The surface this binder covers is a helix near the N-terminus of a putative bacterial pterin-4-alpha-carbinolamine dehydratase. Valine, isoleucine and methionine side chains form a greasy stripe along it, with lysines at one edge. The starting design, an 82-residue minibinder, lays its β-sheet over the stripe and runs its own helix alongside, where acidic side chains meet the lysines. Every structure and binding effect described here is computed rather than measured.

The target: MLGSINVTNIKLVIKKMVEQLTQRQCTACTGDSSPVSEEDIKQLKPQIPDWKIEDENGQLRLVRTYEFSNFKKALAFTQKIGDKAEEEGHHPSLLTEWGKVTVIWWTHAINGLHENDFIMAAKTDQIAGD

The starting design: DPYFLVNEANVDGVRIGEFQNSSGRIEYYEVFLGNRFLLIFEPRKRRVSYYLPKTGRHYVDSFKTLDEQLDFVEDLLRELLQ

A model of the two together, with the target as the first chain:
Amino acid sequence: MLGSINVTNIKLVIKKMVEQLTQRQCTACTGDSSPVSEEDIKQLKPQIPDWKIEDENGQLRLVRTYEFSNFKKALAFTQKIGDKAEEEGHHPSLLTEWGKVTVIWWTHAINGLHENDFIMAAKTDQIAGD
Amino acid sequence: DPYFLVNEANVDGVRIGEFQNSSGRIEYYEVFLGNRFLLIFEPRKRRVSYYLPKTGRHYVDSFKTLDEQLDFVEDLLRELLQ
């Protein structure tokens, strides 16, 4: 006789696995890679709710600004993101100012967003403590 | 078309396998109770594939949203595990 299995908990575990961008590694992206679809974005965007999808001259980008109490902390955060980008082989635009860092993930090789951009956005949040 | 098991969870004997295709995308999940197959969950395709012992038939159902798909999986598991 099976014990009482909490199927709601199983559903929640599946949801977490589907949504867990921080568990993924970036993959090589060439000009032949397909951008994420609108349906993919609907699945991925809720995992990075504070990121905005912006259109710059036809290029979609993921953008978030983080705030800090001073420039030293902003610079330290910038370095952590840079180190993670080197580990994953996918690199952001970074703007470090007094008390804030703007992080921009986008993929030069294709016209659109790649799953790597969402992966790195989620890992950026993780580094920030969100 | 090769798929690779890249992550697995176990909740009270229910095993959830996460499968990645050769391009690195996560494509589907297999759900078992021990060695008993329960369902395949394809989030990107909005599909759930399963077998109902009561009817002896295989089914594939489609959904508009992930939330509807997950709610169906919850209801399906209640049927299959009771």

Each round makes one or two replacements in the parent, meaning the best binder so far, and is judged against it.

Round 1 tries Glu74→Phe, and the variant is dropped for weaker predicted binding. From the binder's helix, the glutamate makes a salt bridge with target Lys11 and a hydrogen bond with target Thr8. Phenylalanine rests against target Lys11, Ile14 and Lys15 but can make neither polar interaction, apparently a poor trade.

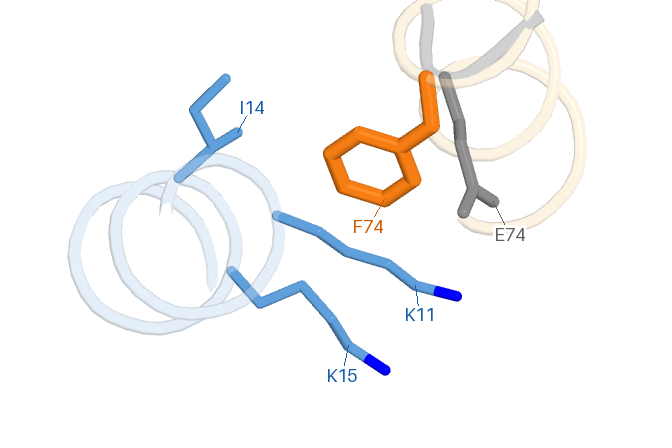
Glu74→Phe, with the old side chain in gray, the new one in orange, and target Lys11, Ile14 and Lys15 in blue. In every panel, a dashed line is a polar contact in that particular model; only those that persist from model to model count as bonds in the text.

Given Ser23→Lys and Arg25→Tyr, the round 2 variant is expected to roughly equal the parent. Both positions lie in a binder loop, and neither holds a lasting contact with the target before or after. The parent stays.

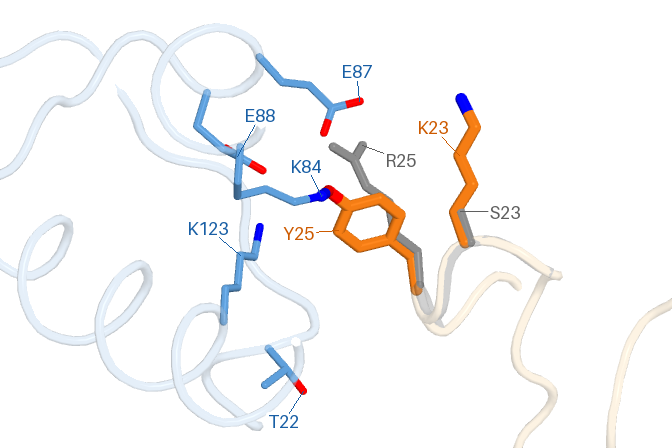
Ser23→Lys and Arg25→Tyr, with target Thr22, Lys84, Glu87, Glu88 and Lys123.

In round 3, Asn7→Glu keeps predicted binding steady. This first-strand position goes from grazing target Met17 to resting on it, and binder Asp67 gains a hydrogen bond to target Gln43, but that is not enough to displace the parent.

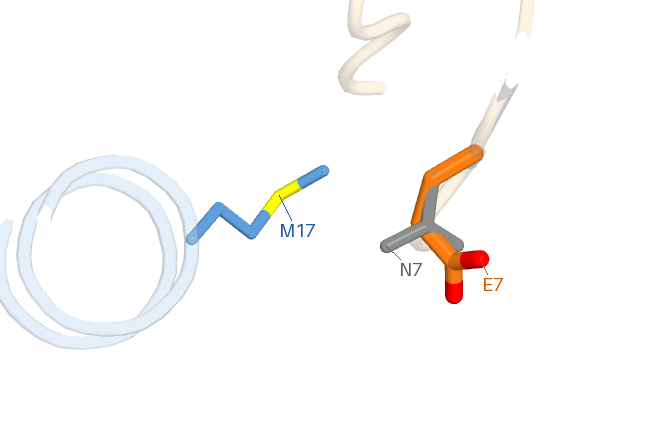
Asn7→Glu beside target Met17.

Round 4 tries Ser23→Lys alone, with no predicted gain or loss. Neither serine nor the longer lysine engages the target from this loop, and the replacement is set aside.

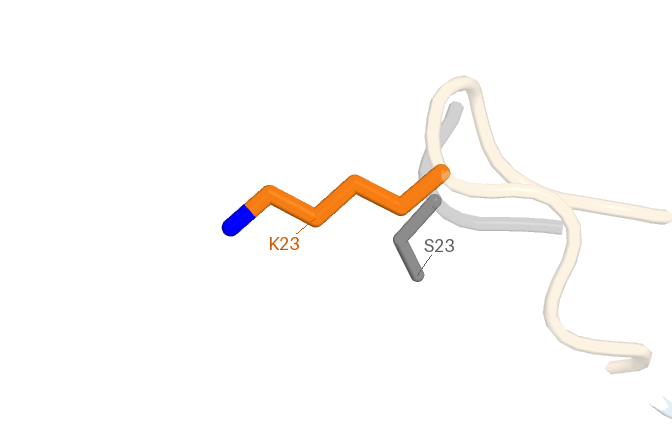
Ser23→Lys, with no target residue near enough to draw.

With Glu18→Gln, round 5 is expected to match the parent, which stays. On the binder's second strand, glutamate only brushes target Met17, and glutamine only brushes target Met17 and Gln23, so the charge seems to matter little here.

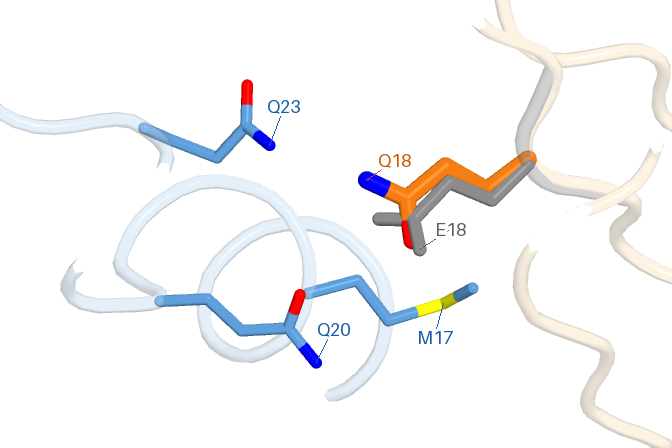
Glu18→Gln with target Met17, Gln20 and Gln23.

In round 6, Phe32→Trp and Leu66→Phe leave modelled binding level and are not kept. Binder position 32, on the third strand, stays out of the interface. On the binder's helix, Phe66 reaches beyond leucine's contact with target Val18 to target Lys15 and Glu19, but binder Asp67 loses its salt bridge to that lysine, perhaps cancelling the benefit.

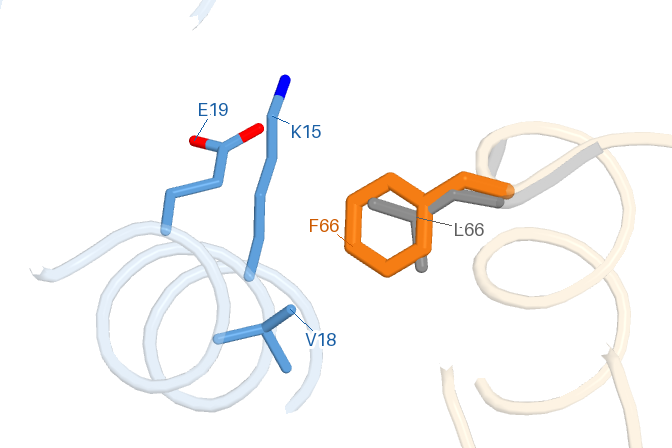
Leu66→Phe with target Lys15, Val18 and Glu19.

Round 7 pairs Arg25→Tyr with Tyr29→Ile, and the variant is a keeper, predicted to bind better. On the binder's third strand, Tyr29 touches target Met17 and Val18 and hydrogen-bonds to the methionine's backbone; the smaller isoleucine keeps only the packing against Met17. The binder shifts, and where its Arg25 had no stable partner, Tyr25 lies against target Gln23 and Gln25 and hydrogen-bonds to target Glu88 and Lys123.

Tyrosine suits such a site, with a ring for packing and a hydroxyl that can both donate and accept hydrogen bonds. Since the same tyrosine finds no partner in round 2, Ile29 may help the loop settle, though this round cannot divide the credit. Both replacements pass into the new parent.

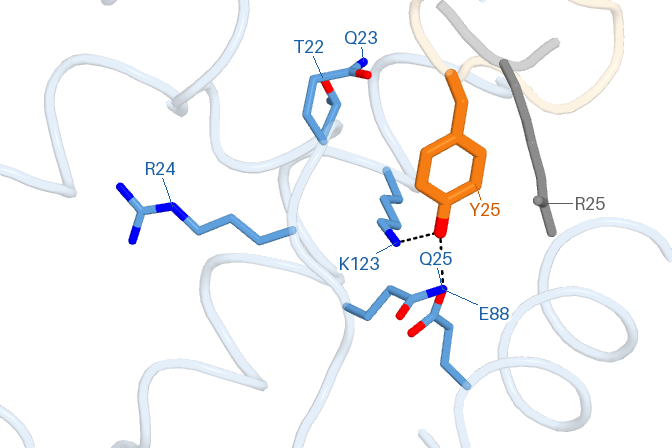
Arg25→Tyr with target Gln23, Gln25, Glu88, Lys123 and their neighbors.

Given Ile26→Pro, round 8 is expected to fall short of this parent. The binder's loop isoleucine nestles against target Met17, Val18 and Gln23, and its backbone hydrogen-bonds to that glutamine. Proline touches only target Arg24, and binder Gly24 loses its backbone bonds to target Gln23 and Gln126. Proline's rigid ring and missing amide hydrogen probably disturb the loop.

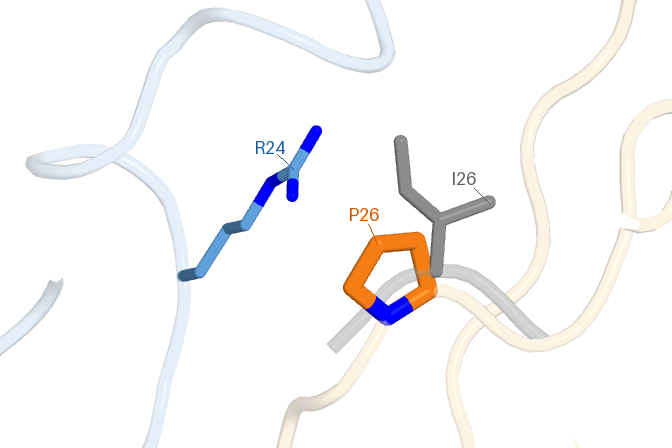
Ile26→Pro beside target Arg24.

In round 9, Phe41→Lys and Arg78→Trp sharply lower predicted binding. In the parent, fourth-strand Phe41 covers target Ile14, while helical Arg78 touches target Val7 and hydrogen-bonds to target Thr8. The variant cannot be placed reliably on the target, so its contacts are unknown. A charge on the greasy stripe is a plausible cause, but either replacement could be responsible.

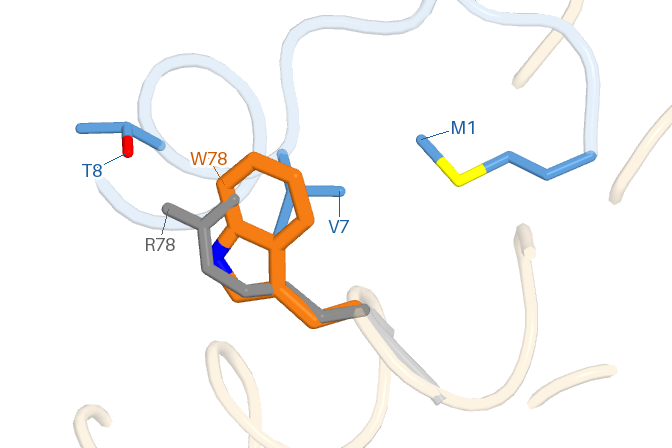
Arg78→Trp, overlaid on the parent's pose, with target Met1, Val7 and Thr8.

Round 10's Glu18→Met variant is dropped, as it is modelled to bind worse. Both side chains lie against target Met17, so the local contact doesn't explain it. The cost may come from the binder's loop, where Gly24 loses its backbone bonds and Tyr25 leaves target Gln23.

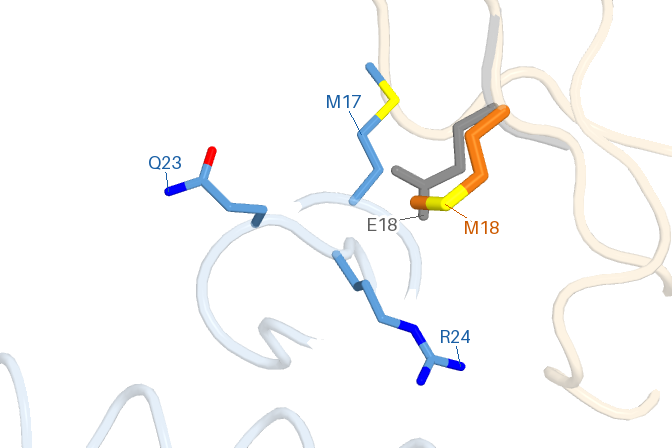
Glu18→Met with target Met17, Gln23 and Arg24.

With Leu66→Phe alone, round 11 is expected to trail the parent. The ring adds target Lys15 to the existing Val18 contact, but the binder shifts and its Gly24 bonds break. Binder Arg44 gains a salt bridge to target Glu115 while approaching the like charge of target Arg24. Bulk that is tolerated in round 6 may be costly now that there is a docked loop to disturb.

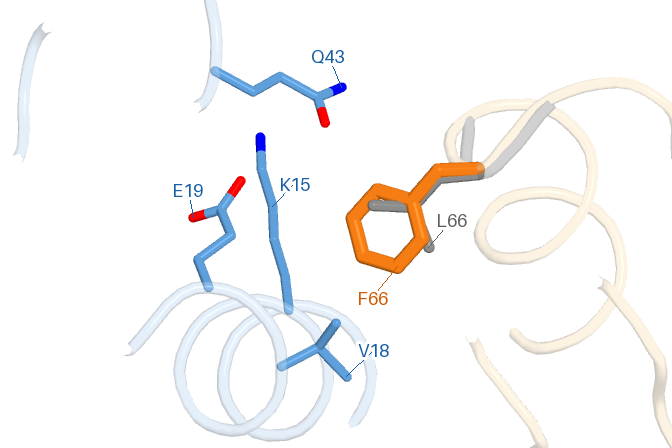
Leu66→Phe with target Lys15, Val18, Glu19 and Gln43.

In round 12, Tyr25→Thr and Asp71→Gln lower computed binding. The short threonine keeps none of tyrosine's contacts, and the neutral glutamine on the binder's helix gives up aspartate's salt bridge to target Lys11. Either loss could contribute.

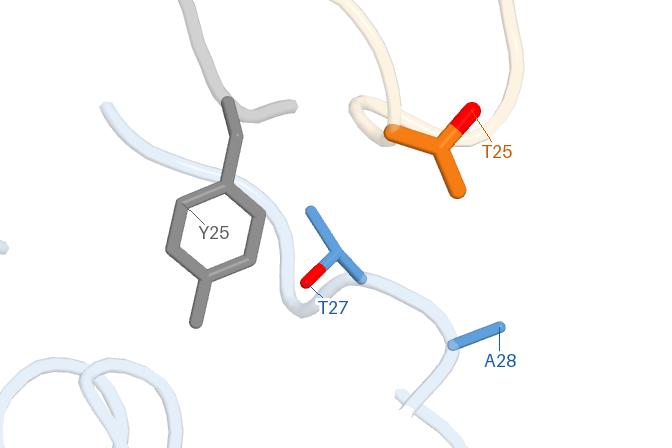
Tyr25→Thr with target Thr27 and Ala28.

Round 13 tries Ile29→Glu, which is dropped for far weaker predicted binding. Isoleucine sits against target Met17, whereas glutamate merely skims target Ile14, Met17 and Val18, a patch likely too nonpolar for a carboxylate. The binder shifts, and even its distant Asp12 loses hold of target Ile5 and Asn6.

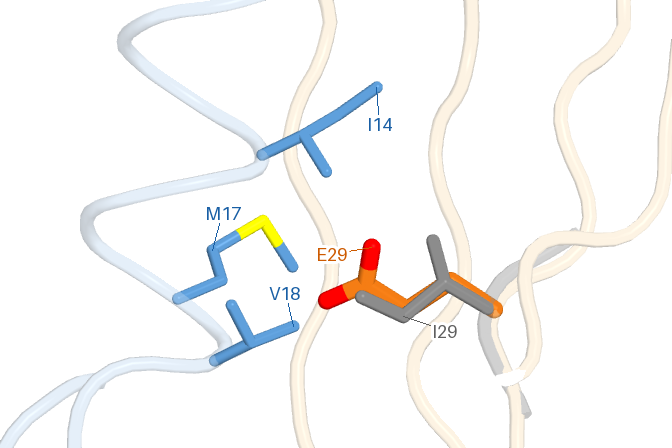
Ile29→Glu with target Ile14, Met17 and Val18.

Given Arg78→Lys, round 14 is expected to equal the parent. Lysine preserves the contact with target Val7 but not the hydrogen bond to target Thr8, which suggests that this bond is dispensable. The parent keeps its arginine.

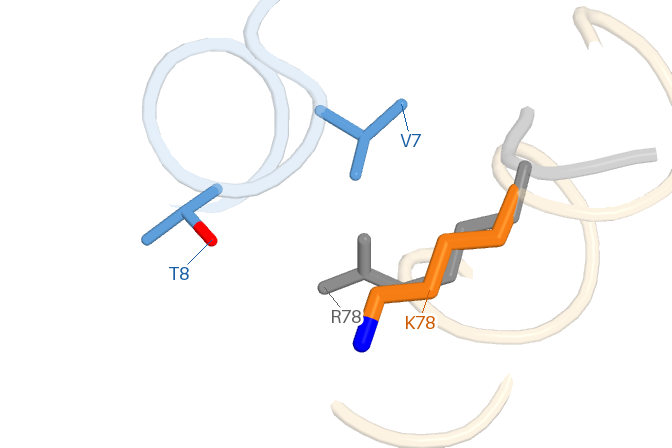
Arg78→Lys with target Val7 and Thr8.

In round 15, Val11→Asn and Glu74→Gln greatly reduce predicted binding, and no trustworthy bound arrangement emerges. The parent's first-strand Val11 rests on target Asn9 and Ile10, and its Glu74 pairs with target Lys11. One replacement makes a greasy contact polar and the other removes a charge, but their effects cannot be separated.

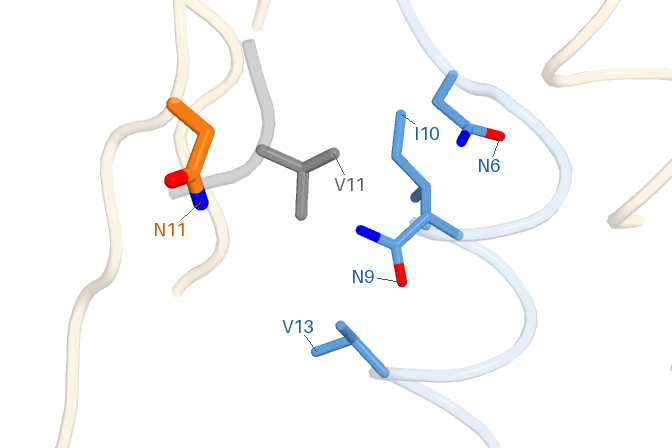
Val11→Asn, overlaid on the parent's pose, with target Asn6, Asn9, Ile10 and Val13.

Round 16's Val31→Leu variant is a keeper, with stronger predicted binding. From the binder's third strand, valine hardly reaches target Ile14. Leucine, longer by one carbon, settles against it and probably fills a gap over the stripe. Binder Glu74 also gains packing against target Thr8. This variant becomes the parent.

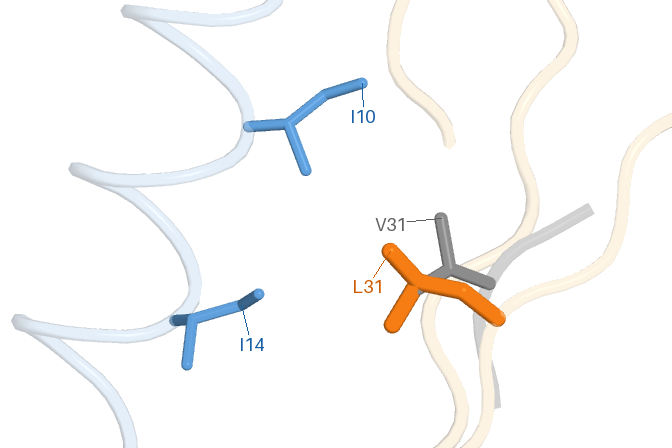
Val31→Leu with target Ile10 and Ile14.

With Ile26→Ala, round 17 is expected to fall far short of the parent. Alanine retains none of isoleucine's contacts with target Met17, Val18 and Gln23. Hydrogen bonds from binder Gln20 to target Gln126 and from binder Ser23 to target Lys84 also go, suggesting that the larger side chain anchors the whole loop.

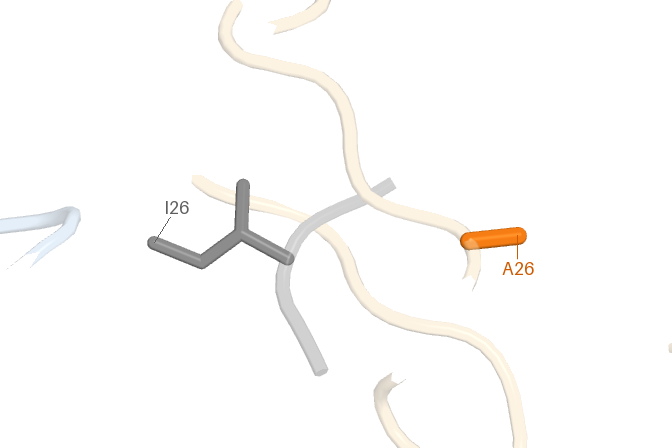
Ile26→Ala, with no target residue near enough to draw.

In round 18, Glu18→Met and Tyr25→Thr lower modelled binding steeply. Methionine maintains the contact with target Met17, but threonine again loses everything tyrosine holds. Binder Gln20 and Gly24 find new hydrogen bonds, which apparently do not compensate. Glu18→Met is unfavorable alone in round 10, so both replacements may share the blame.

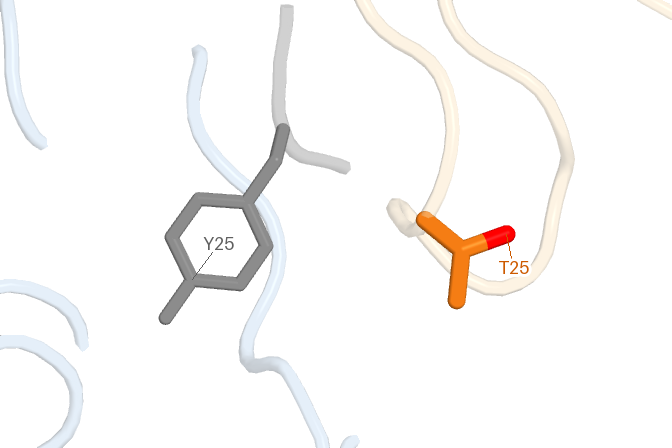
Tyr25→Thr, with no target residue within drawing range.

Round 19 tries Tyr25→Ile, and the variant is dropped, predicted to bind far worse. Isoleucine touches target Asp40 and Leu-like packing is all it can offer there or at target Glu115, having no hydroxyl to replace tyrosine's bonds to target Glu88 and Lys123. Binder Gln20, Ser23 and Gly24 lose hydrogen bonds too. This single replacement isolates the tyrosine's importance and suggests that greasiness alone is not enough here.

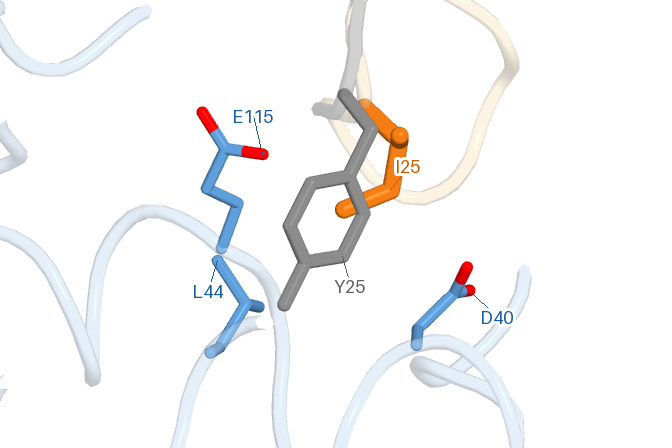
Tyr25→Ile with target Asp40, Leu44 and Glu115.

The best design overall comes from round 16 and carries Arg25→Tyr, Tyr29→Ile and Val31→Leu. It is predicted to bind far better than the starting design, with a confidently modelled interface.

Its sequence: DPYFLVNEANVDGVRIGEFQNSSGYIEYIELFLGNRFLLIFEPRKRRVSYYLPKTGRHYVDSFKTLDEQLDFVEDLLRELLQ

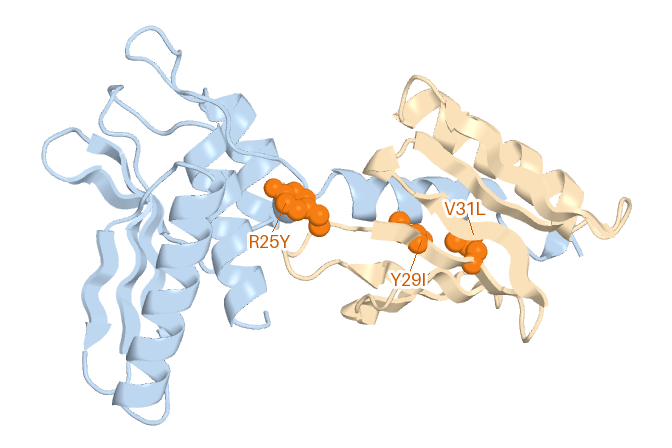
The final complex, with the target in pale blue, the binder in pale orange, and the side chains that differ from the start as orange spheres.

For this target, the predictions favor a close, nonpolar cover over its stripe of Ile5, Val7, Ile10, Ile14, Met17 and Val18. The binder supplies it with Leu31 and Ile29, alongside Val11, Ile16, Phe41 and the leucines of its helix. At the stripe's edge, they favor keeping acidic side chains at binder positions 67, 71 and 74, opposite target Lys15 and Lys11, with the most direct evidence for Glu74.

They also favor a binder loop docked beyond the stripe. That calls for a substantial hydrophobic side chain such as isoleucine at position 26, tyrosine at 25 to reach target Glu88 and Lys123, and a backbone at 23 and 24 placed to hydrogen-bond with the target. Binder position 78 accepts lysine as well as arginine. The things to avoid in the binder are charged or polar groups over the stripe, proline or alanine at 26, smaller side chains at 25, and replacements such as Met18 or Phe66 that preserve local packing while loosening the loop's modelled hold.